The target is the ribonuclease P protein component from an Actinomycetota bacterium.

Target sequence: MLARDQRLHPRSRVRSTIRHGRRVRSGPIVVHYVPDLARPRAAVVVGRGFGGAVQRHRRQRQVRHALADVWDRLPGGSYVVRALPADATYQELTHSLEAAVSRL

Starting antibody Fv, numbered sequentially along each chain: VH: EVQLVQSGAEVKKPGSSVKVSCKASGYTLIYYVMHWVRQAPGQSLEWIGYIAAYDGETDYNQKFKNRATLTVDNPTNTAYMELSSLRSEDTAFYYCVNGALGKFYWGQGTLVTVSS VL: DIQLTQSPSTLSASVGDRVTITCRASESLSKGYRNYLTWFQQKPGKAPKLLMYAASKLASGVPSRFSGSGSGTEFTLTISSLQPDDFATYYCQQTYSRRLSFGQGTKVEVK

Every structure and outcome here is a prediction, and none comes from measurement.

The first round changes heavy-chain Gly99 to Leu in CDR-H3, where the glycine forms a backbone-to-backbone hydrogen bond with target Leu37. The change is predicted to be very harmful, so the starting design remains the baseline. No reliable binding arrangement emerges, perhaps because such a close backbone approach leaves no room for a leucine side chain.

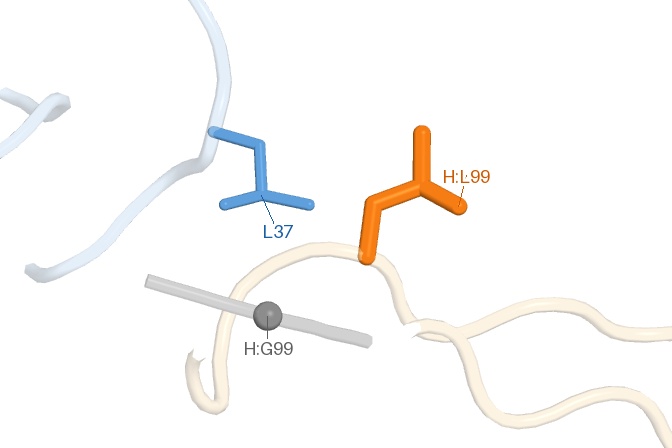
Heavy-chain Gly99 to Leu beside target Leu37, with the old residue in gray, the new in orange and the target in blue. In every panel, a dashed line is a polar contact in that particular model; a bond that most other predictions lack is treated as absent in the text.

The next round pairs heavy-chain Asn98 to Pro with light-chain Tyr36 to Ile. The CDR-H3 asparagine only grazes target Leu37, while the CDR-L1 tyrosine rests against target Arg39 and Pro40. The pair comes out far behind in the prediction and is dropped. The antibody cannot be placed with confidence; a distorted loop, the missing ring or both could be responsible.

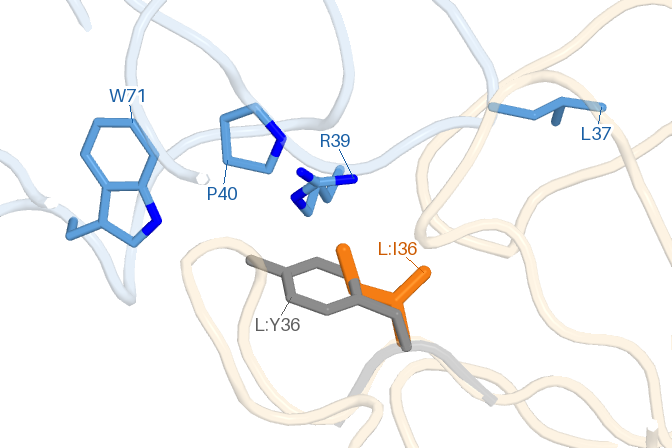
Light-chain Tyr36 to Ile, overlaid on the earlier pose near target Arg39, Pro40 and Trp71.

Heavy-chain Tyr31 to Phe is tried with light-chain Arg98 to Leu. The CDR-H1 tyrosine brushes target His20, Val34 and Pro35. The CDR-L3 arginine forms a salt bridge with target Asp36 and touches Ala38, but lies near the target's positive Arg13. This variant badly underperforms in silico and is discarded. Its position on the target is uncertain. Leucine may suit those charged surroundings poorly, though the two changes are not separated.

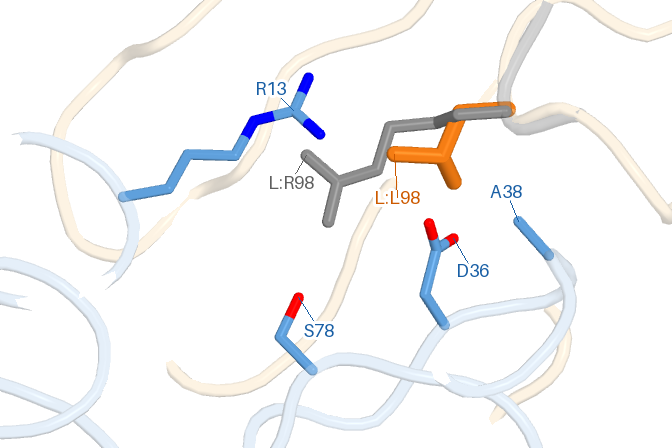
Light-chain Arg98 to Leu, overlaid on the earlier pose near target Arg13, Asp36 and Ala38.

Light-chain Tyr36 to Arg, made alone, replaces the ring lying against target Arg39 and Pro40. The prediction puts it far behind, and the tyrosine stays. There is no dependable complex to inspect, but a flexible positive side chain plausibly packs less well and repels target Arg39.

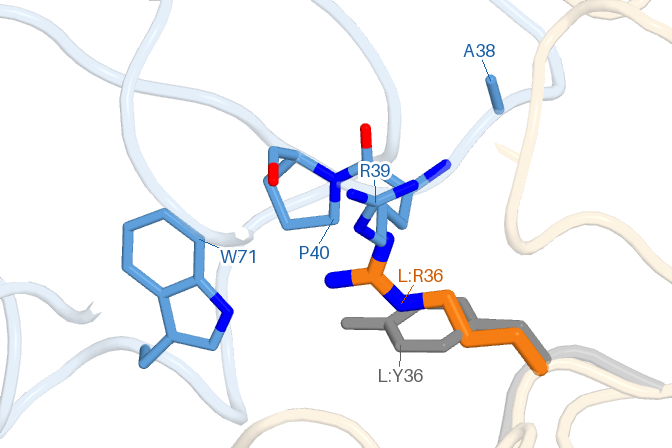
Light-chain Tyr36 to Arg, overlaid on the earlier pose near target Arg39, Pro40 and Trp71.

Heavy-chain Ala100 to Ile enlarges a CDR-H3 residue that sits against target Pro35. The change is predicted to be helpful and enters the baseline. Isoleucine makes only glancing contact with that proline, so the contacts do not explain the gain.

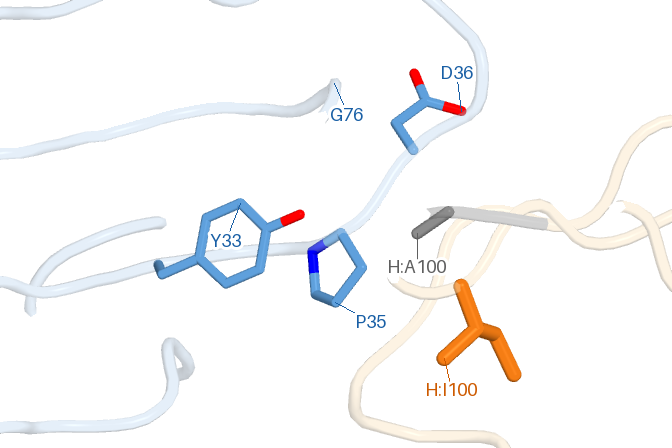
Heavy-chain Ala100 to Ile near target Tyr33, Pro35 and Asp36.

Heavy-chain Val33 to Ala comes next, together with light-chain Tyr36 to Lys. The CDR-H1 valine touches target Asp36, and in this baseline the tyrosine hydrogen-bonds to target Trp71 besides covering Arg39 and Pro40. The combination underperforms by a wide margin in silico and is not kept. No clear binding mode is found. Lysine may suffer beside target Arg39 as arginine seems to, and the smaller alanine may add to the cost.

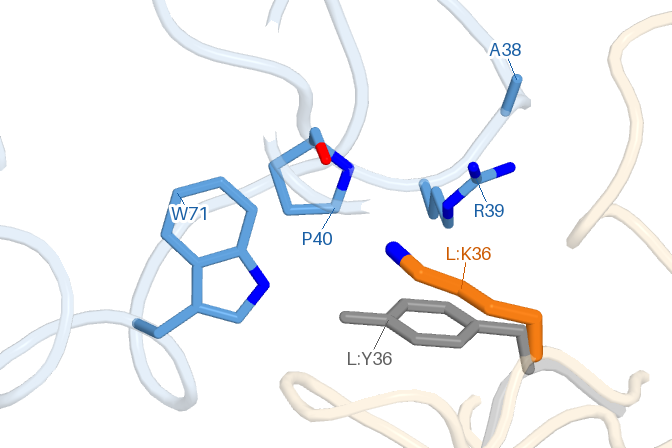
Light-chain Tyr36 to Lys, overlaid on the earlier pose near target Arg39, Pro40 and Trp71.

Light-chain Tyr36 to Leu puts an uncharged side chain where the ring meets target Arg39, Pro40 and Trp71. It is predicted to be very harmful, leaving the baseline as it is. Leucine still reaches target Arg39 but loses the other two. Nearby, light-chain Tyr33 gains contact with target Trp71, while light-chain Lys31 loses target Asp5 and Gln6. Hydrophobicity alone apparently cannot replace tyrosine's flat ring and hydroxyl.

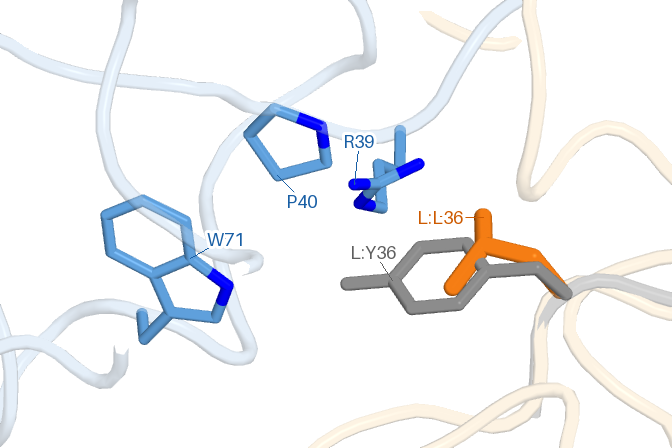
Light-chain Tyr36 to Leu near target Arg39, Pro40 and Trp71.

Light-chain Arg98 to Phe replaces the residue that pairs with target Asp36 and touches Ala38. The variant comes out far behind in the prediction and is set aside. The ring lies against target Ala38 and Arg41 but offers no polar partner to the surrounding charges, a likely reason for the loss.

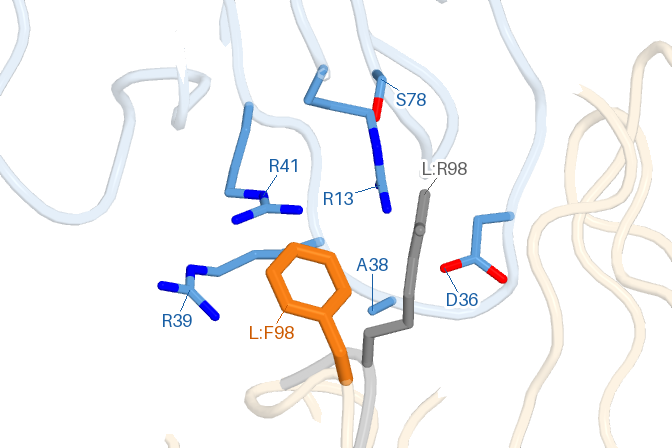
Light-chain Arg98 to Phe among target Arg13, Asp36, Ala38 and Arg41.

In CDR-L1, light-chain Lys31 to Arg alters a residue that forms a salt bridge with target Asp5 and touches Gln6. The variant outperforms the baseline in silico and takes its place. Arginine keeps both interactions. Its broader charged group may meet the carboxylate more comfortably, but no new contact accounts for the gain.

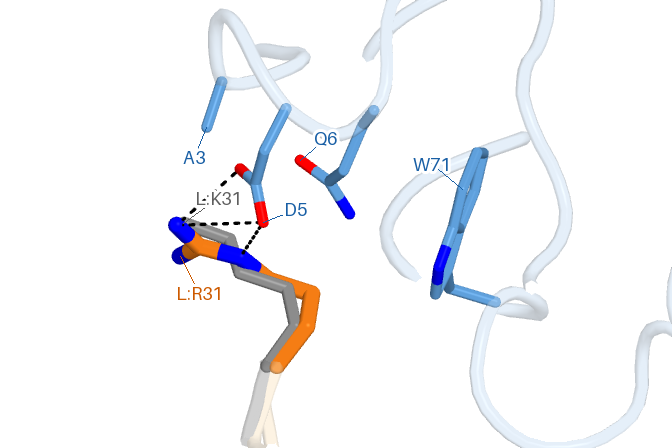
Light-chain Lys31 to Arg near target Asp5, Gln6 and Trp71.

Heavy-chain Tyr50 to Met changes a CDR-H2 residue that hydrogen-bonds to target Arg13. It is predicted to be harmless but no improvement, so tyrosine is retained. Methionine finds no consistent partner, and light-chain Arg98 loses its packing against target Asp36. The hydrogen bond therefore seems to contribute little.

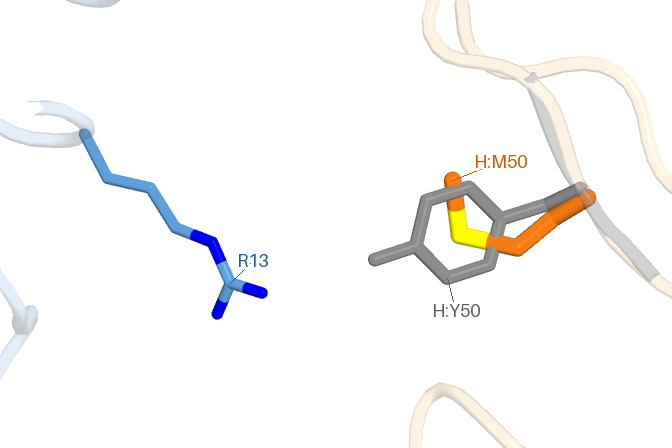
Heavy-chain Tyr50 to Met beside target Arg13.

Light-chain Tyr96 to Leu follows in CDR-L3. The tyrosine lies against target Asp5 and Arg39, hydrogen-bonding to the first through its side chain and to the second through its backbone. Leucine underperforms in silico and is not adopted. It preserves the interactions with target Arg39 but loses those with Asp5, the probable cost. CDR-L1 contacts also shift, with less packing against target Gln6 and Asp72.

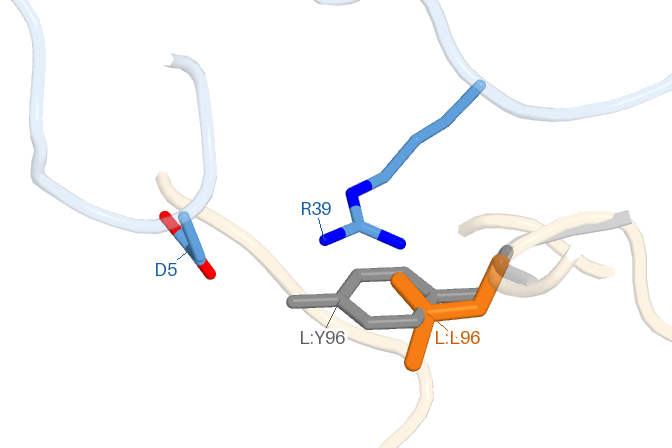
Light-chain Tyr96 to Leu near target Asp5 and Arg39.

One round combines heavy-chain Val33 to Tyr, heavy-chain Tyr54 to Trp and light-chain Arg98 to Tyr. The valine and arginine both meet target Asp36, and the CDR-H2 tyrosine rests on target His20 and Val34. Together the changes are predicted to be very harmful, and none is kept. The new rings hydrogen-bond to target Arg13, Ser16 and Ser78, respectively. However, the salt bridge to target Asp36 disappears, heavy-chain Asp55 loses target Ser16, and heavy-chain Leu101 loses target Pro75. The added bulk may displace better interactions, though no single change can be blamed.

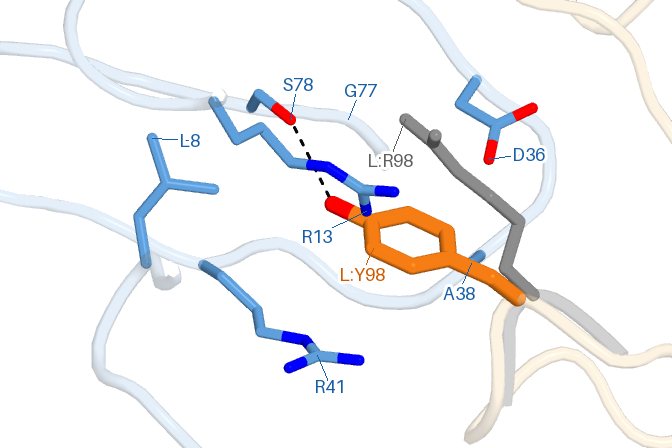
Light-chain Arg98 to Tyr among target Arg13, Asp36, Ala38, Arg41 and Ser78.

Another round combines heavy-chain Phe104 to Ile, light-chain Arg34 to Lys and light-chain Arg98 to Glu. The CDR-H3 phenylalanine touches target Leu37, and light-chain Arg34 bonds to the backbone of target Asp72 and Leu74. Light-chain Arg98 still pairs with target Asp36, close to Arg13. This set comes out ahead in the prediction and becomes the baseline.

Isoleucine keeps the contact with target Leu37, lysine touches target Asp72 without the backbone bonds, and heavy-chain Leu101 leaves target Pro75. Glutamate forms salt bridges with target Arg13 and Arg41, at the price of sitting near Asp36. The charge reversal plausibly suits this arginine-rich patch, but its share of the gain is not isolated.

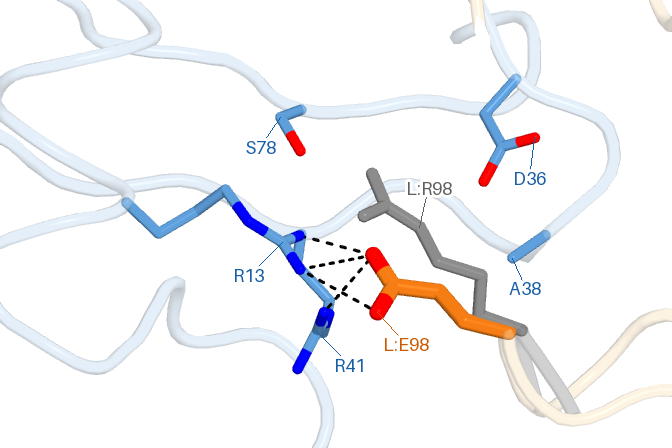
Light-chain Arg98 to Glu among target Arg13, Asp36, Ala38 and Arg41.

Light-chain Tyr96 to Gln places a polar side chain where the ring meets target Asp5 and Arg39. The change is predicted to be harmful and is dropped. Only the backbone bond to target Arg39 survives, suggesting that polarity is insufficient without tyrosine's reach and packing surface.

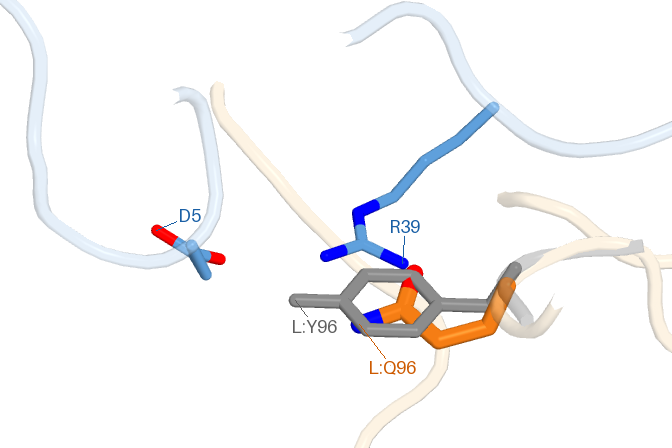
Light-chain Tyr96 to Gln near target Asp5 and Arg39.

Heavy-chain Tyr54 to Phe is then joined by light-chain Gly32 to Asn and light-chain Tyr96 to Leu. On the target, the first residue touches His20 and Val34, the second skims Asp72, and the third engages Asp5 and Arg39. In silico the variant underperforms severely, and the baseline stands. Phenylalanine keeps its neighbors and adds target Ser16, while asparagine takes over target Gln6 from light-chain Arg31. Leucine again loses target Asp5. Having been unfavorable alone, it probably explains part of the decline.

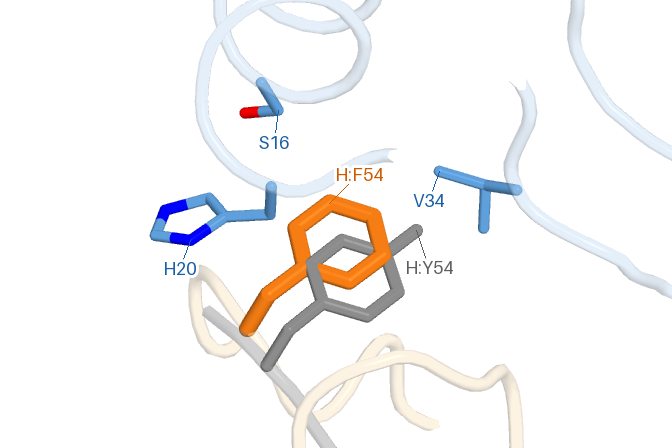
Heavy-chain Tyr54 to Phe near target Ser16, His20 and Val34.

Light-chain Tyr33 to Lys changes a CDR-L1 residue that touches target Asp72 and bonds to it through the backbone. The two designs come out about level in the prediction, and tyrosine stays. Lysine keeps both interactions, which evidently do not require a ring.

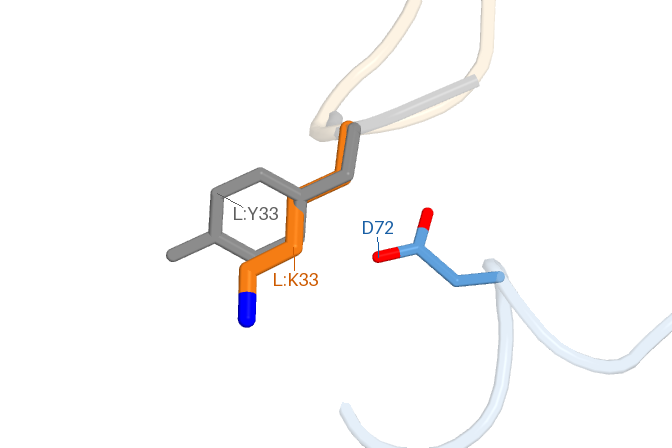
Light-chain Tyr33 to Lys beside target Asp72.

Heavy-chain Leu101 to Pro is paired with light-chain Arg31 to Asp. In this baseline the CDR-H3 leucine lies against target Tyr33 and Leu104, while the arginine forms a salt bridge with target Asp5 and touches Gln6. The pair outperforms the baseline in silico, and both changes are carried forward.

Proline settles against target Leu37, and aspartate hydrogen-bonds to target Trp71. Heavy-chain Gly99 recovers its backbone bond to target Leu37, heavy-chain Ile100 closes on target Pro35, and light-chain Tyr33 reaches target Gln6. Light-chain Tyr96 loses its packing against target Asp5. Both loops may be seating better, enough to outweigh the lost salt bridge, but the credit cannot be divided.

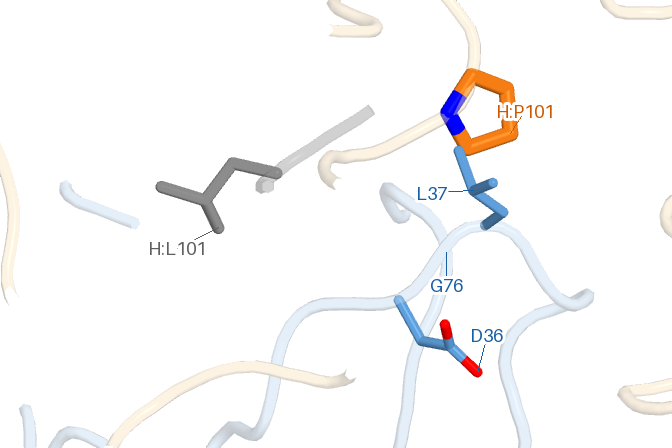
Heavy-chain Leu101 to Pro near target Asp36, Leu37 and Gly76, with the old binder overlaid on the new pose.

Light-chain Tyr33 to Phe is tried with light-chain Lys34 to Gly. The tyrosine now rests against target Gln6, Ala68 and Trp71, and the lysine touches target Asp72 and bonds to the backbone of Leu74. The pair comes out behind in the prediction and is not kept. Phenylalanine retains the ring's partners, whereas glycine has no lasting contact. Neighboring CDR-L1 residues gain contacts with target Gln6 and Trp71, but light-chain Thr95 loses its bond to target Leu37. Removing the lysine is the likelier cause, although it is not tested alone.

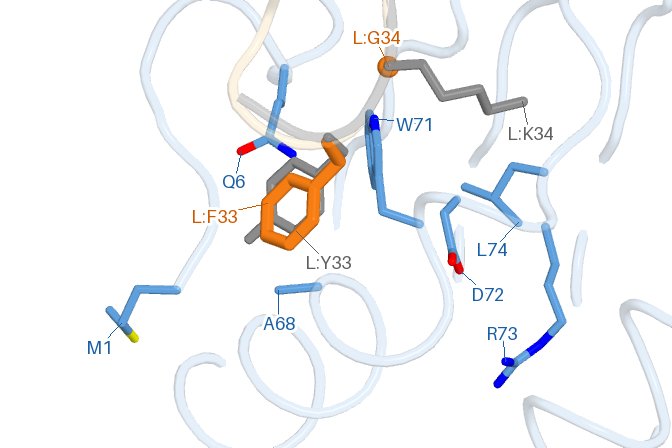
Light-chain Tyr33 to Phe and Lys34 to Gly near target Gln6, Ala68, Trp71, Asp72 and Leu74.

The best design overall comes out far ahead of the start in the prediction, with a confidently modelled interface. It carries heavy-chain Ile100, Pro101 and Ile104, and light-chain Asp31, Lys34 and Glu98.

Final sequence: VH: EVQLVQSGAEVKKPGSSVKVSCKASGYTLIYYVMHWVRQAPGQSLEWIGYIAAYDGETDYNQKFKNRATLTVDNPTNTAYMELSSLRSEDTAFYYCVNGIPGKIYWGQGTLVTVSS VL: DIQLTQSPSTLSASVGDRVTITCRASESLSDGYKNYLTWFQQKPGKAPKLLMYAASKLASGVPSRFSGSGSGTEFTLTISSLQPDDFATYYCQQTYSERLSFGQGTKVEVK

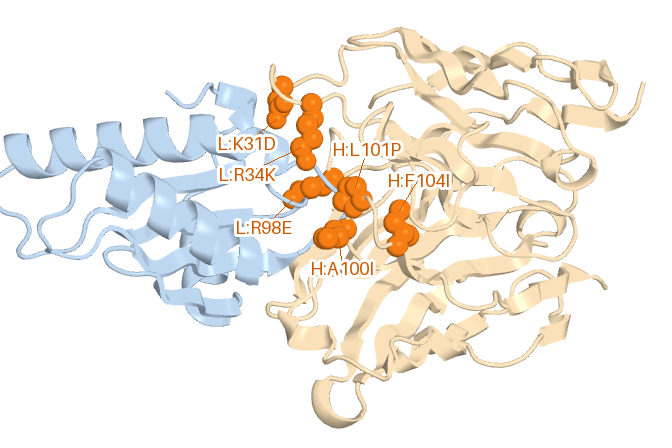
The whole final complex, with the target in pale blue, the binder in pale orange and side chains that differ from the start as orange spheres.

The predictions favor a binder that closely follows the target from Pro35 to Pro40. Target Leu37 is central, surrounded by heavy-chain His35, Pro101 and Ile104 and light-chain Thr95. Backbone hydrogen bonds join heavy-chain Gly99 to target Leu37, and light-chain Thr95 and Tyr96 to target Arg39. The favored CDR-H3 keeps glycine at heavy-chain 99, with nonpolar side chains at 100, 101 and 104.

Tyrosine is preferred at light-chain 36 and 96, where every replacement tried falls behind. At light-chain 98 the predictions favor a charge, with glutamate bridging target Arg13 and Arg41 in the best design. Light-chain 34 appears to benefit from a long hydrogen-bond donor that reaches the target backbone at Leu74. There is more latitude at heavy-chain 50 and light-chain 33, and either charge appears in an improved design at light-chain 31.

The predictions argue against bulk at heavy-chain 99, aliphatic or positive side chains at light-chain 36, and hydrophobic or aromatic ones at light-chain 98.